Biochemist: The target is the rod shape-determining protein RodA, from Gammaproteobacteria.

Target sequence: MAMGLTLMGWTALSGLSSNAVAGEMSPSMAGAKVYISNLKDGQSVAPTFKIKFAIEGMKVAPAGTKEKHTGHHHLLIDLAQSPALGQPLPSNANVKHFGKGQTETELTLSPGKHTLQLLLGNYAHVPHSPAVMSQKITITVK

Starting minibinder sequence: QEEEEGLSEEEKEELLDIIYELVYEEAMRRYKETGSKDVKVYEEIYQELLDKYMGLYEEALEEEEEEQ

The predicted pose of the binder on its target:
């Protein structure tokens, strides 16, 4: 069943190969994308500002939702080194979890330059493979 | 002194937030104790803890409703 079909069958998850060793909830969709939708690289903002998260090719779901091709946003703030992408993401001042499936928040940062970057994580806070990560932008907090 | 009433919606949400935080923190702690770098080990721990705490949460809600 299914072989030779035009992929109209039950499983569109043909990427369930053994090279997805990190788990069934790790694969991302081809073309999946996240980005900060309301801020531009180089923008100046007030110390408290709204930030909005956009997603394409994947769906947002809360932490604990075991569903393929879903995840929730993690915001990387002033992170000098990329997090280990094959490991659970830490939760600290530099990595904020949006485990209720939030797609926006208010953020308060000290005056000065800060970097912001989005990274999607699966139900257990592990980045997908390939990683669904935005470009890093730099903002100036006045 | 509070009675044994059912949890409000706000209290349920707060308890769930606590549960998710506890699941994550305990899963990270146990993963570190294993010494493994295989993230599937972490995900299995996470899922087992999530199922456990959510089961306890659901049981607690049912007991509160039955005492009403």
């Amino acid at each position: 069943m299914a072989m030779g079909l035009t992929l109209m069958g039950w499983t569109a998850l043909s990427g369930l190969s053994s090279n997805a060793v990190a788990g069934e909830m790790s694969p991302s969709m081809a073309g999946a994308k996240v980005y900060i939708s309301n801020l531009k690289d180089g923008q100046s903002v007030a110390p408290t500002f709204k930030i909005k998260f956009a997603i394409e090719g994947m769906k947002v779901a809360p932490a604990g939702t075991k569903e393929k091709h879903t995840g929730h946003h993690h915001l990387l703030i002033d992170l000098a080194q990329s997090p280990a992408l094959g490991q659970p993401l830490p939760s600290n001042a530099n990595v904020k979890h949006f485990g209720k499936g939030q797609t926006e928040t208010e953020l308060t940062l000290s005056p000065g330059k800060h970097t912001l970057q989005l990274l999607l994580g699966n139900y257990a806070h592990v980045p997908h493979s390939p990683a669904v990560m935005s470009q890093k932008i730099t903002i100036t907090v006045k | 002194q509070e009675e044994e009433e059912g949890l409000s919606e706000e209290e349920k949400e707060e308890l769930l937030d606590i549960i998710y935080e506890l699941v994550y923190e305990e899963a990270m702690r146990r993963y570190k104790e294993t010494g493994s770098k295989d993230v599937k080990v972490y995900e299995e721990i996470y899922q087992e803890l999530l199922d456990k705490y959510m089961g306890l949460y659901e049981e607690a809600l049912e007991e509160e409703e039955e005492e009403q």

Structural biologist: Every structure and every effect on binding here is a computed prediction, not a measurement.

Biochemist: What happens in the first step, with p.Tyr46Arg in the binder?

Structural biologist: It is predicted to bind worse than the starting design, which stays our reference. Tyr46, in the binder's second helix, rests against target Tyr123, Ala124 and His125 and hydrogen-bonds to the Tyr123 backbone. With arginine the binder docks differently, and this position meets target Ala46, Pro47 and Lys142 instead. The ring may help hold the original arrangement.

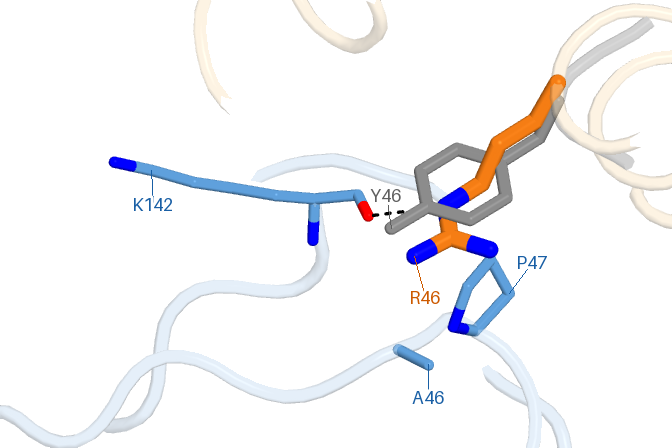
The p.Tyr46Arg site near target Ala46, Pro47 and Lys142, with the old binder overlaid on the new pose, the old side chain gray, the new one orange and target residues blue. These views use one predicted model apiece and draw its polar contacts as dashes; the text follows the consensus of the predictions, so the two can differ.

Biochemist: What about p.Asp17Trp, in the first helix?

Structural biologist: Predicted binding is about the same, so the reference stands. Aspartate forms a salt bridge with target Lys100. Tryptophan gives up that charge pair but lies against target Pro62, Gly99 and Lys100, and the broader contact may offset the loss.

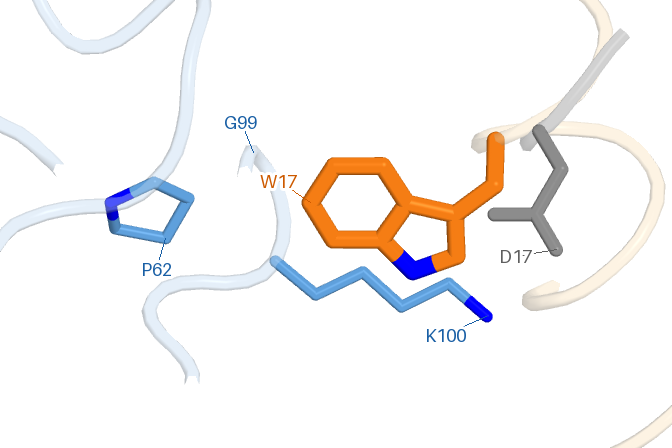
Binder p.Asp17Trp beside target Pro62, Gly99 and Lys100.

Biochemist: How does p.Tyr42Lys fare?

Structural biologist: It is computed to be strongly unfavorable. Tyr42, in the second helix, sits against target Pro88, Ala124 and Val126 and hydrogen-bonds to the Ala124 backbone. The lysine variant cannot be placed reliably on the target. A flexible, charged chain is probably a poor substitute for a ring on this nonpolar patch.

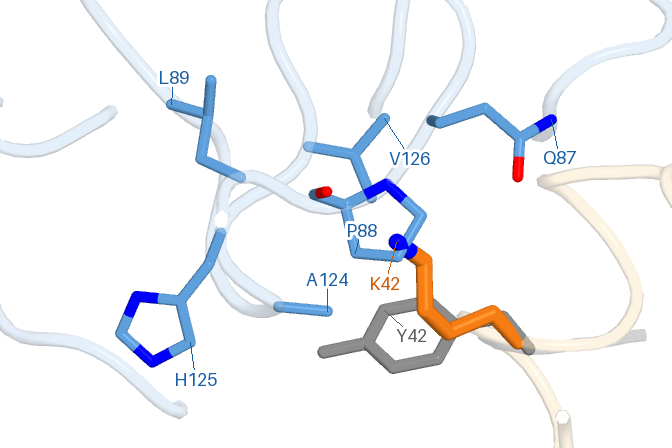
The p.Tyr42Lys variant overlaid on the earlier pose, near target Pro88, Ala124 and Val126.

Biochemist: And p.Glu43Asp, next door?

Structural biologist: That variant is predicted to bind far worse, with no dependable docking. Binder Glu43 hydrogen-bonds to target Asn122. Aspartate keeps the charge but is one methylene shorter, which suggests that reach matters here.

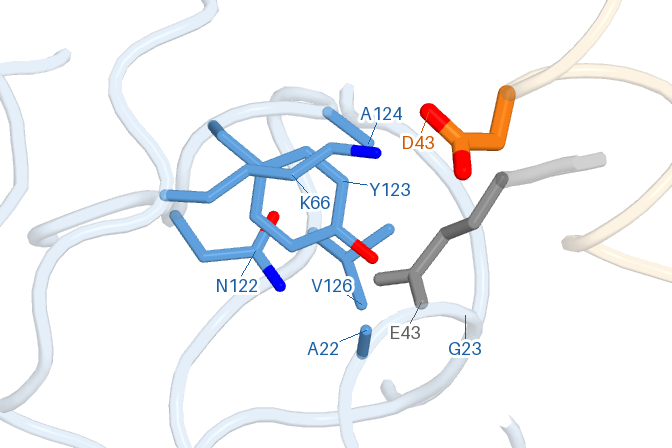
Binder p.Glu43Asp with target Asn122, Tyr123, Ala124 and Val126.

Biochemist: What does p.Tyr42Leu do?

Structural biologist: It is computed to be very unfavorable, and no convincing complex emerges. Leucine is nonpolar, so lysine's charge is unlikely to be the whole problem at this position. Covering target Pro88 while hydrogen-bonding to the Ala124 backbone seems to take a large ring carrying a donor group.

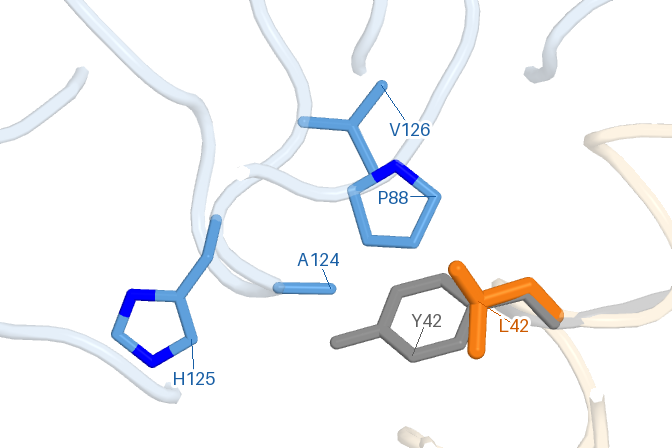
The p.Tyr42Leu variant superimposed on the earlier pose, with target Pro88, Ala124, His125 and Val126.

Biochemist: What about p.Lys37Asn, in the loop between the binder's helices?

Structural biologist: This step is computed to be neutral and is not carried forward. Both residues hydrogen-bond to target Gln87 through their own backbone, which probably explains why swapping the side chain matters little.

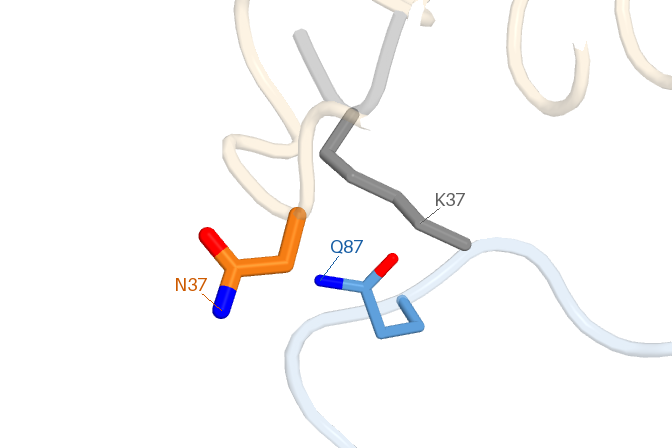
Binder p.Lys37Asn next to target Gln87.

Biochemist: How does p.Met28Tyr turn out?

Structural biologist: The design is predicted to bind worse. Met28, in the first helix, leans on target Pro88, while tyrosine touches both Pro88 and Pro90. Those contacts do not explain the decline, though a rigid ring may adapt less easily than methionine.

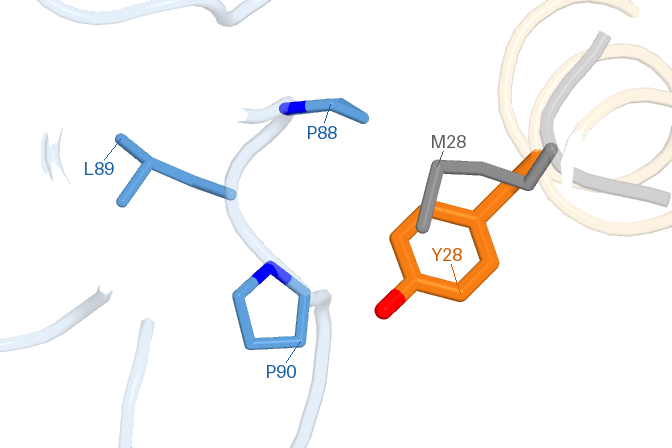
Binder p.Met28Tyr alongside target Pro88, Leu89 and Pro90.

Biochemist: And p.Tyr24Pro, one helical turn earlier?

Structural biologist: It is computed to be highly unfavorable, leaving the binder's placement uncertain. Tyr24 hydrogen-bonds to the backbone of target Leu89 and Ser91 and contacts Ser91, His97 and His125. Proline lacks that reach and has no backbone amide hydrogen, so it may also distort the first helix.

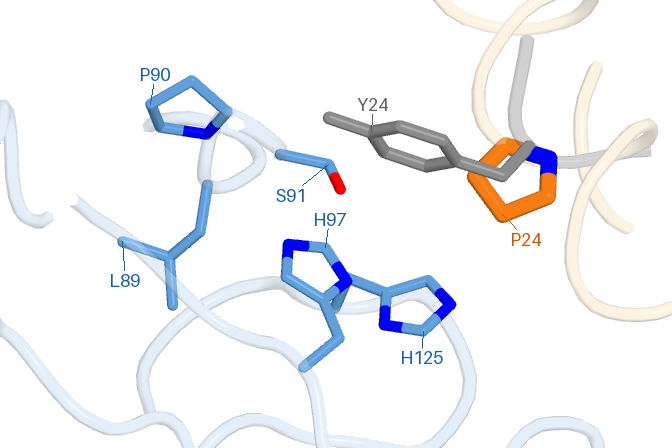
The p.Tyr24Pro variant overlaid on the earlier pose, near target Leu89, Ser91, His97 and His125.

Biochemist: What comes of p.Tyr46Lys?

Structural biologist: It is predicted to bind much worse, and there is no trustworthy bound structure to inspect. Like arginine, lysine is long and positively charged, and presumably cannot replace the flat face that tyrosine offers target Ala124 and His125.

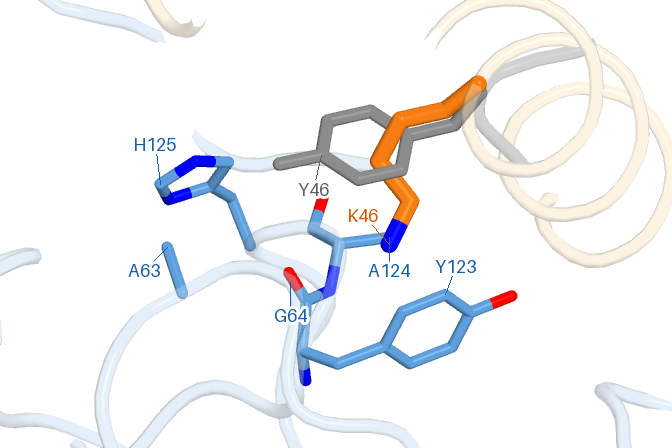
The p.Tyr46Lys variant placed on the earlier pose, beside target Tyr123, Ala124 and His125.

Biochemist: And p.Tyr46His at the same position?

Structural biologist: Predicted binding is essentially unchanged, so the reference keeps tyrosine. Histidine loses the contact with target Tyr123, but still lies against Ala124 and His125 and hydrogen-bonds to the latter. A smaller polar ring apparently does much the same job.

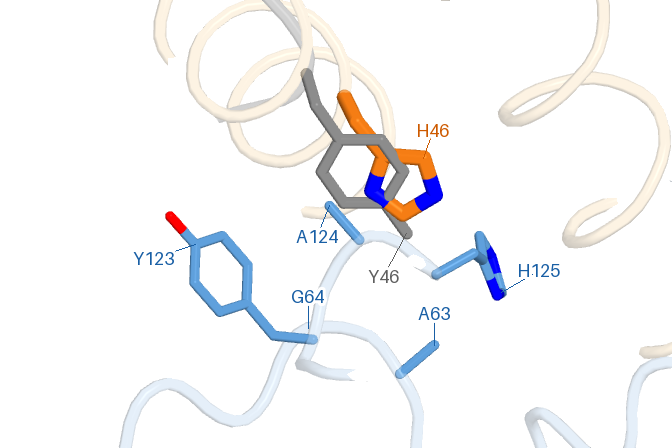
Binder p.Tyr46His with target Tyr123, Ala124 and His125.

Biochemist: What is the effect of p.Val39Ile?

Structural biologist: It is computed to be strongly unfavorable. Val39, early in the second helix, fits against target Gly86 and Val126. Isoleucine keeps Val126 but meets Gln87 and Pro88 in place of Gly86, while binder Tyr31 and Lys37 lose their hydrogen bonds to target Gln87. The extra carbon may be enough to disturb the fit along this loop.

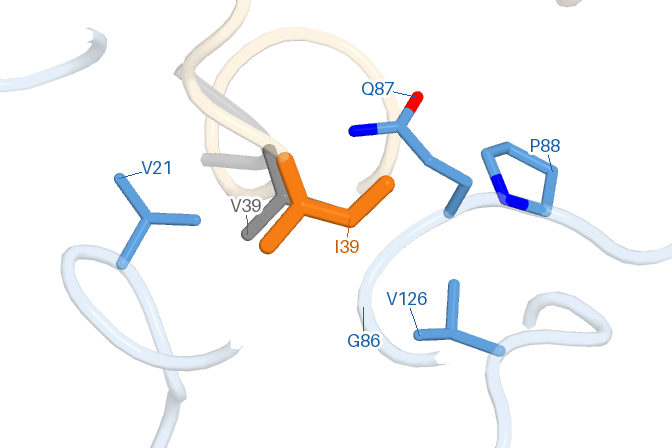
The p.Val39Ile site, with the old binder overlaid on the new pose, near target Gly86, Gln87, Pro88 and Val126.

Biochemist: And p.Val39Phe?

Structural biologist: This too is predicted to bind far worse, now without a credible docking. Both larger side chains fare badly, so I infer that space beside target Gly86 and Val126 is tight.

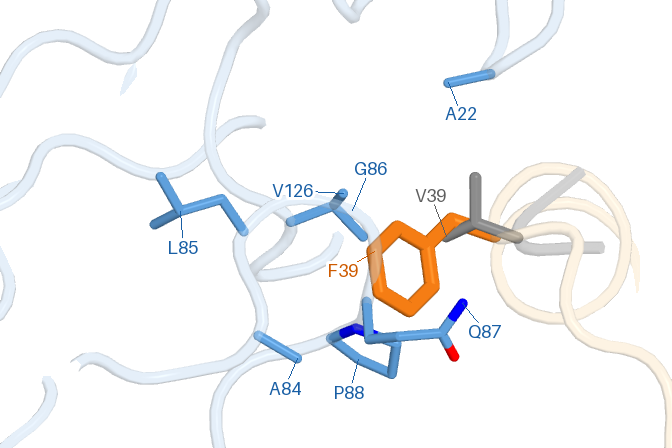
The p.Val39Phe variant superimposed on the earlier pose, among target Gly86, Gln87, Pro88 and Val126.

Biochemist: What does p.Glu13Asp do?

Structural biologist: It is predicted to bind better and becomes the reference. Glu13, in the first helix, has no consistent target partner, whereas Asp13 forms a salt bridge with target Lys100. Binder Tyr20 also settles against that lysine, although binder Tyr46 lets go of target Tyr123. The shorter acid may hold its charge in a more useful place.

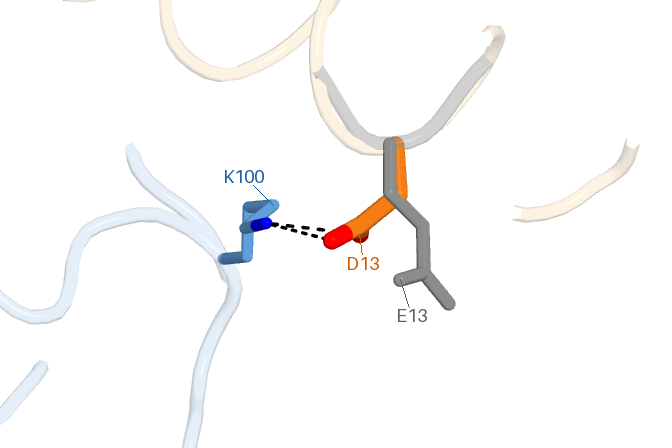
The p.Glu13Asp site and target Lys100, with the old binder overlaid on the new pose.

Biochemist: On that reference, how does p.Tyr46Trp fare?

Structural biologist: It is computed to be very unfavorable. Tyr46 now contacts target Ala124 and His125, with a hydrogen bond to His125. Tryptophan touches both, adds Tyr123 and moves the hydrogen bond to the Tyr123 backbone. These contacts do not account for so large a drop; the double ring may simply be too bulky.

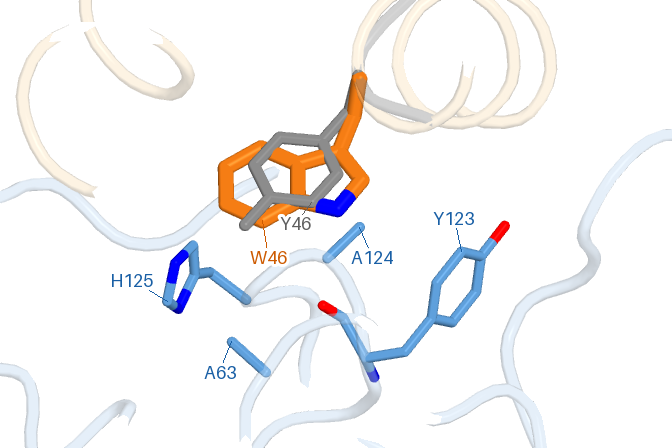
The p.Tyr46Trp site near target Tyr123, Ala124 and His125, with the old binder superimposed on the new pose.

Biochemist: What about p.Lys40Arg together with p.Gln47Ser?

Structural biologist: The pair is computed to be neutral, and neither is kept. Both lie in the second helix. Lys40 only grazes target Ala22, Gly23 and Glu24, while arginine rests on the first two. Gln47 contacts target Gly64, Lys66 and Tyr123 and hydrogen-bonds to the Gly64 backbone; serine offers just a hydrogen bond to Lys66. A gain and a loss may cancel, or both mutations may matter little.

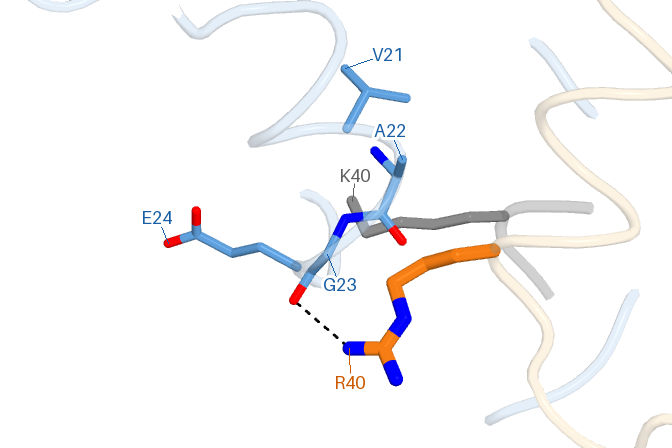
Binder p.Lys40Arg beside target Ala22, Gly23 and Glu24.

Biochemist: And p.Met28Phe with p.Gln47Arg?

Structural biologist: That combination is predicted to bind far worse. Phe28 touches target Pro88 and Pro90, as tyrosine does at this position. Arg47 gives up glutamine's hydrogen bond to target Gly64 and brings a positive charge close to target Lys66. Repulsion and the rigid ring could both contribute, but this step cannot separate them.

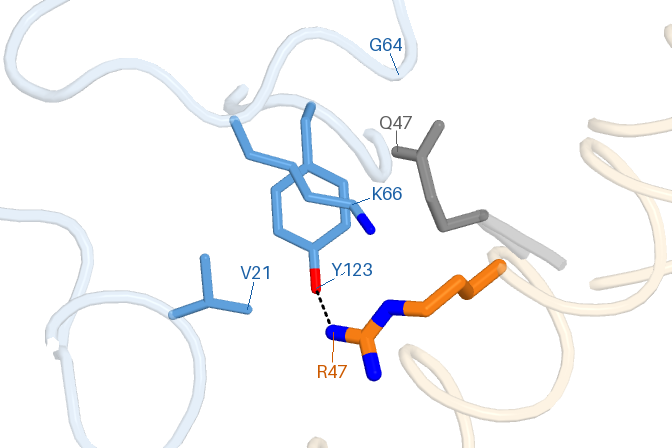
Binder p.Gln47Arg near target Gly64, Lys66 and Tyr123.

Biochemist: What happens with p.Asp13Glu plus p.Tyr24Leu?

Structural biologist: Predicted binding stays about level, so the reference retains Asp13 and Tyr24. Glu13 loses the salt bridge and only brushes target Lys100. Leu24 gives up the hydrogen bond to the target's Leu89 backbone but lies against Ser91 and His125. Meanwhile binder Glu21 gains a hydrogen bond to target Ser91, and binder Met28 reaches target Pro90, which may compensate. So tyrosine seems replaceable here, at least in this pairing.

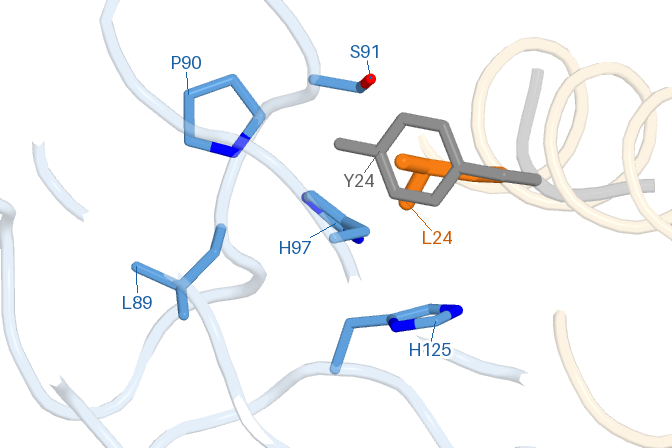
Binder p.Tyr24Leu with target Leu89, Pro90, Ser91, His97 and His125.

Biochemist: How about p.Tyr42Trp with p.Glu43Gln?

Structural biologist: Together they are computed to be favorable, and both enter the reference. Trp42 keeps the contact with target Pro88 and the hydrogen bond to the Ala124 backbone, though it no longer packs against Ala124 or Val126. Gln43 has glutamate's length and preserves its contacts, including the hydrogen bond to target Asn122. It adds another to the backbone of target Gly23, plausibly because an amide can donate as well as accept. Neither mutation appears alone, so the credit belongs to the pair.

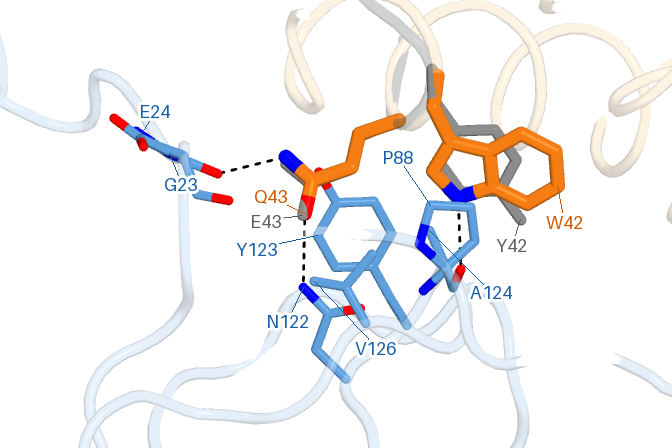
Binder p.Tyr42Trp and p.Glu43Gln among target Gly23, Pro88, Asn122, Ala124 and Val126.

Biochemist: Which design comes out best overall?

Structural biologist: The one carrying p.Glu13Asp, p.Tyr42Trp and p.Glu43Gln. It is predicted to bind far better than the start, and its interface is modelled with confidence.

Final sequence: QEEEEGLSEEEKDELLDIIYELVYEEAMRRYKETGSKDVKVWQEIYQELLDKYMGLYEEALEEEEEEQ

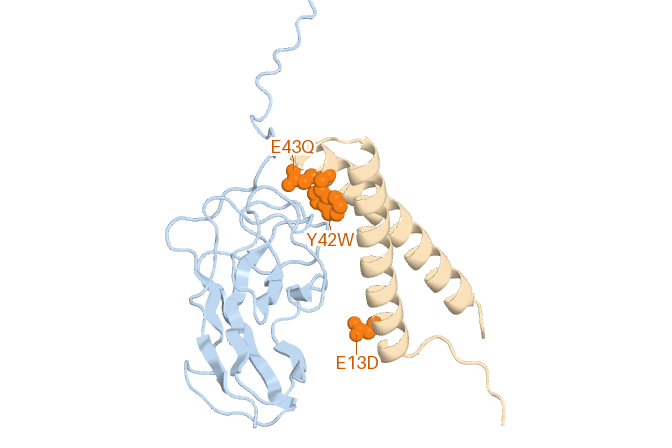
The whole final complex, with the target pale blue, the binder pale orange and the side chains that differ from the start as orange spheres.

Biochemist: So what does this target want from a binder?

Structural biologist: The predictions favor two helices fitted closely against a site made mostly of loops. On the second helix, they favor a small valine at 39 beside target Gly86 and Val126, and a large aromatic hydrogen-bond donor at 42 spanning target Pro88 and Ala124. Position 43 appears to need a polar side chain long enough to reach target Asn122, and 46 a single ring, tyrosine or histidine, against target His125. An uncharged polar residue suits 47, near target Lys66.

On the first helix, they favor aspartate at 13, which pairs with target Lys100 alongside the more replaceable binder Asp17. Tyrosine, or possibly leucine, suits 24 by target Ser91, and methionine suits 28 on target Pro88. The hydrogen bonds from binder Tyr31 and the backbone of binder Lys37 to target Gln87 also look worth preserving.

The predictions argue against proline at 24, extra bulk at 39, lysine or leucine at 42, a shorter acid at 43, and lysine, arginine or tryptophan at 46. Rings at 28 also look unfavorable, as, less certainly, does a positive charge at 47.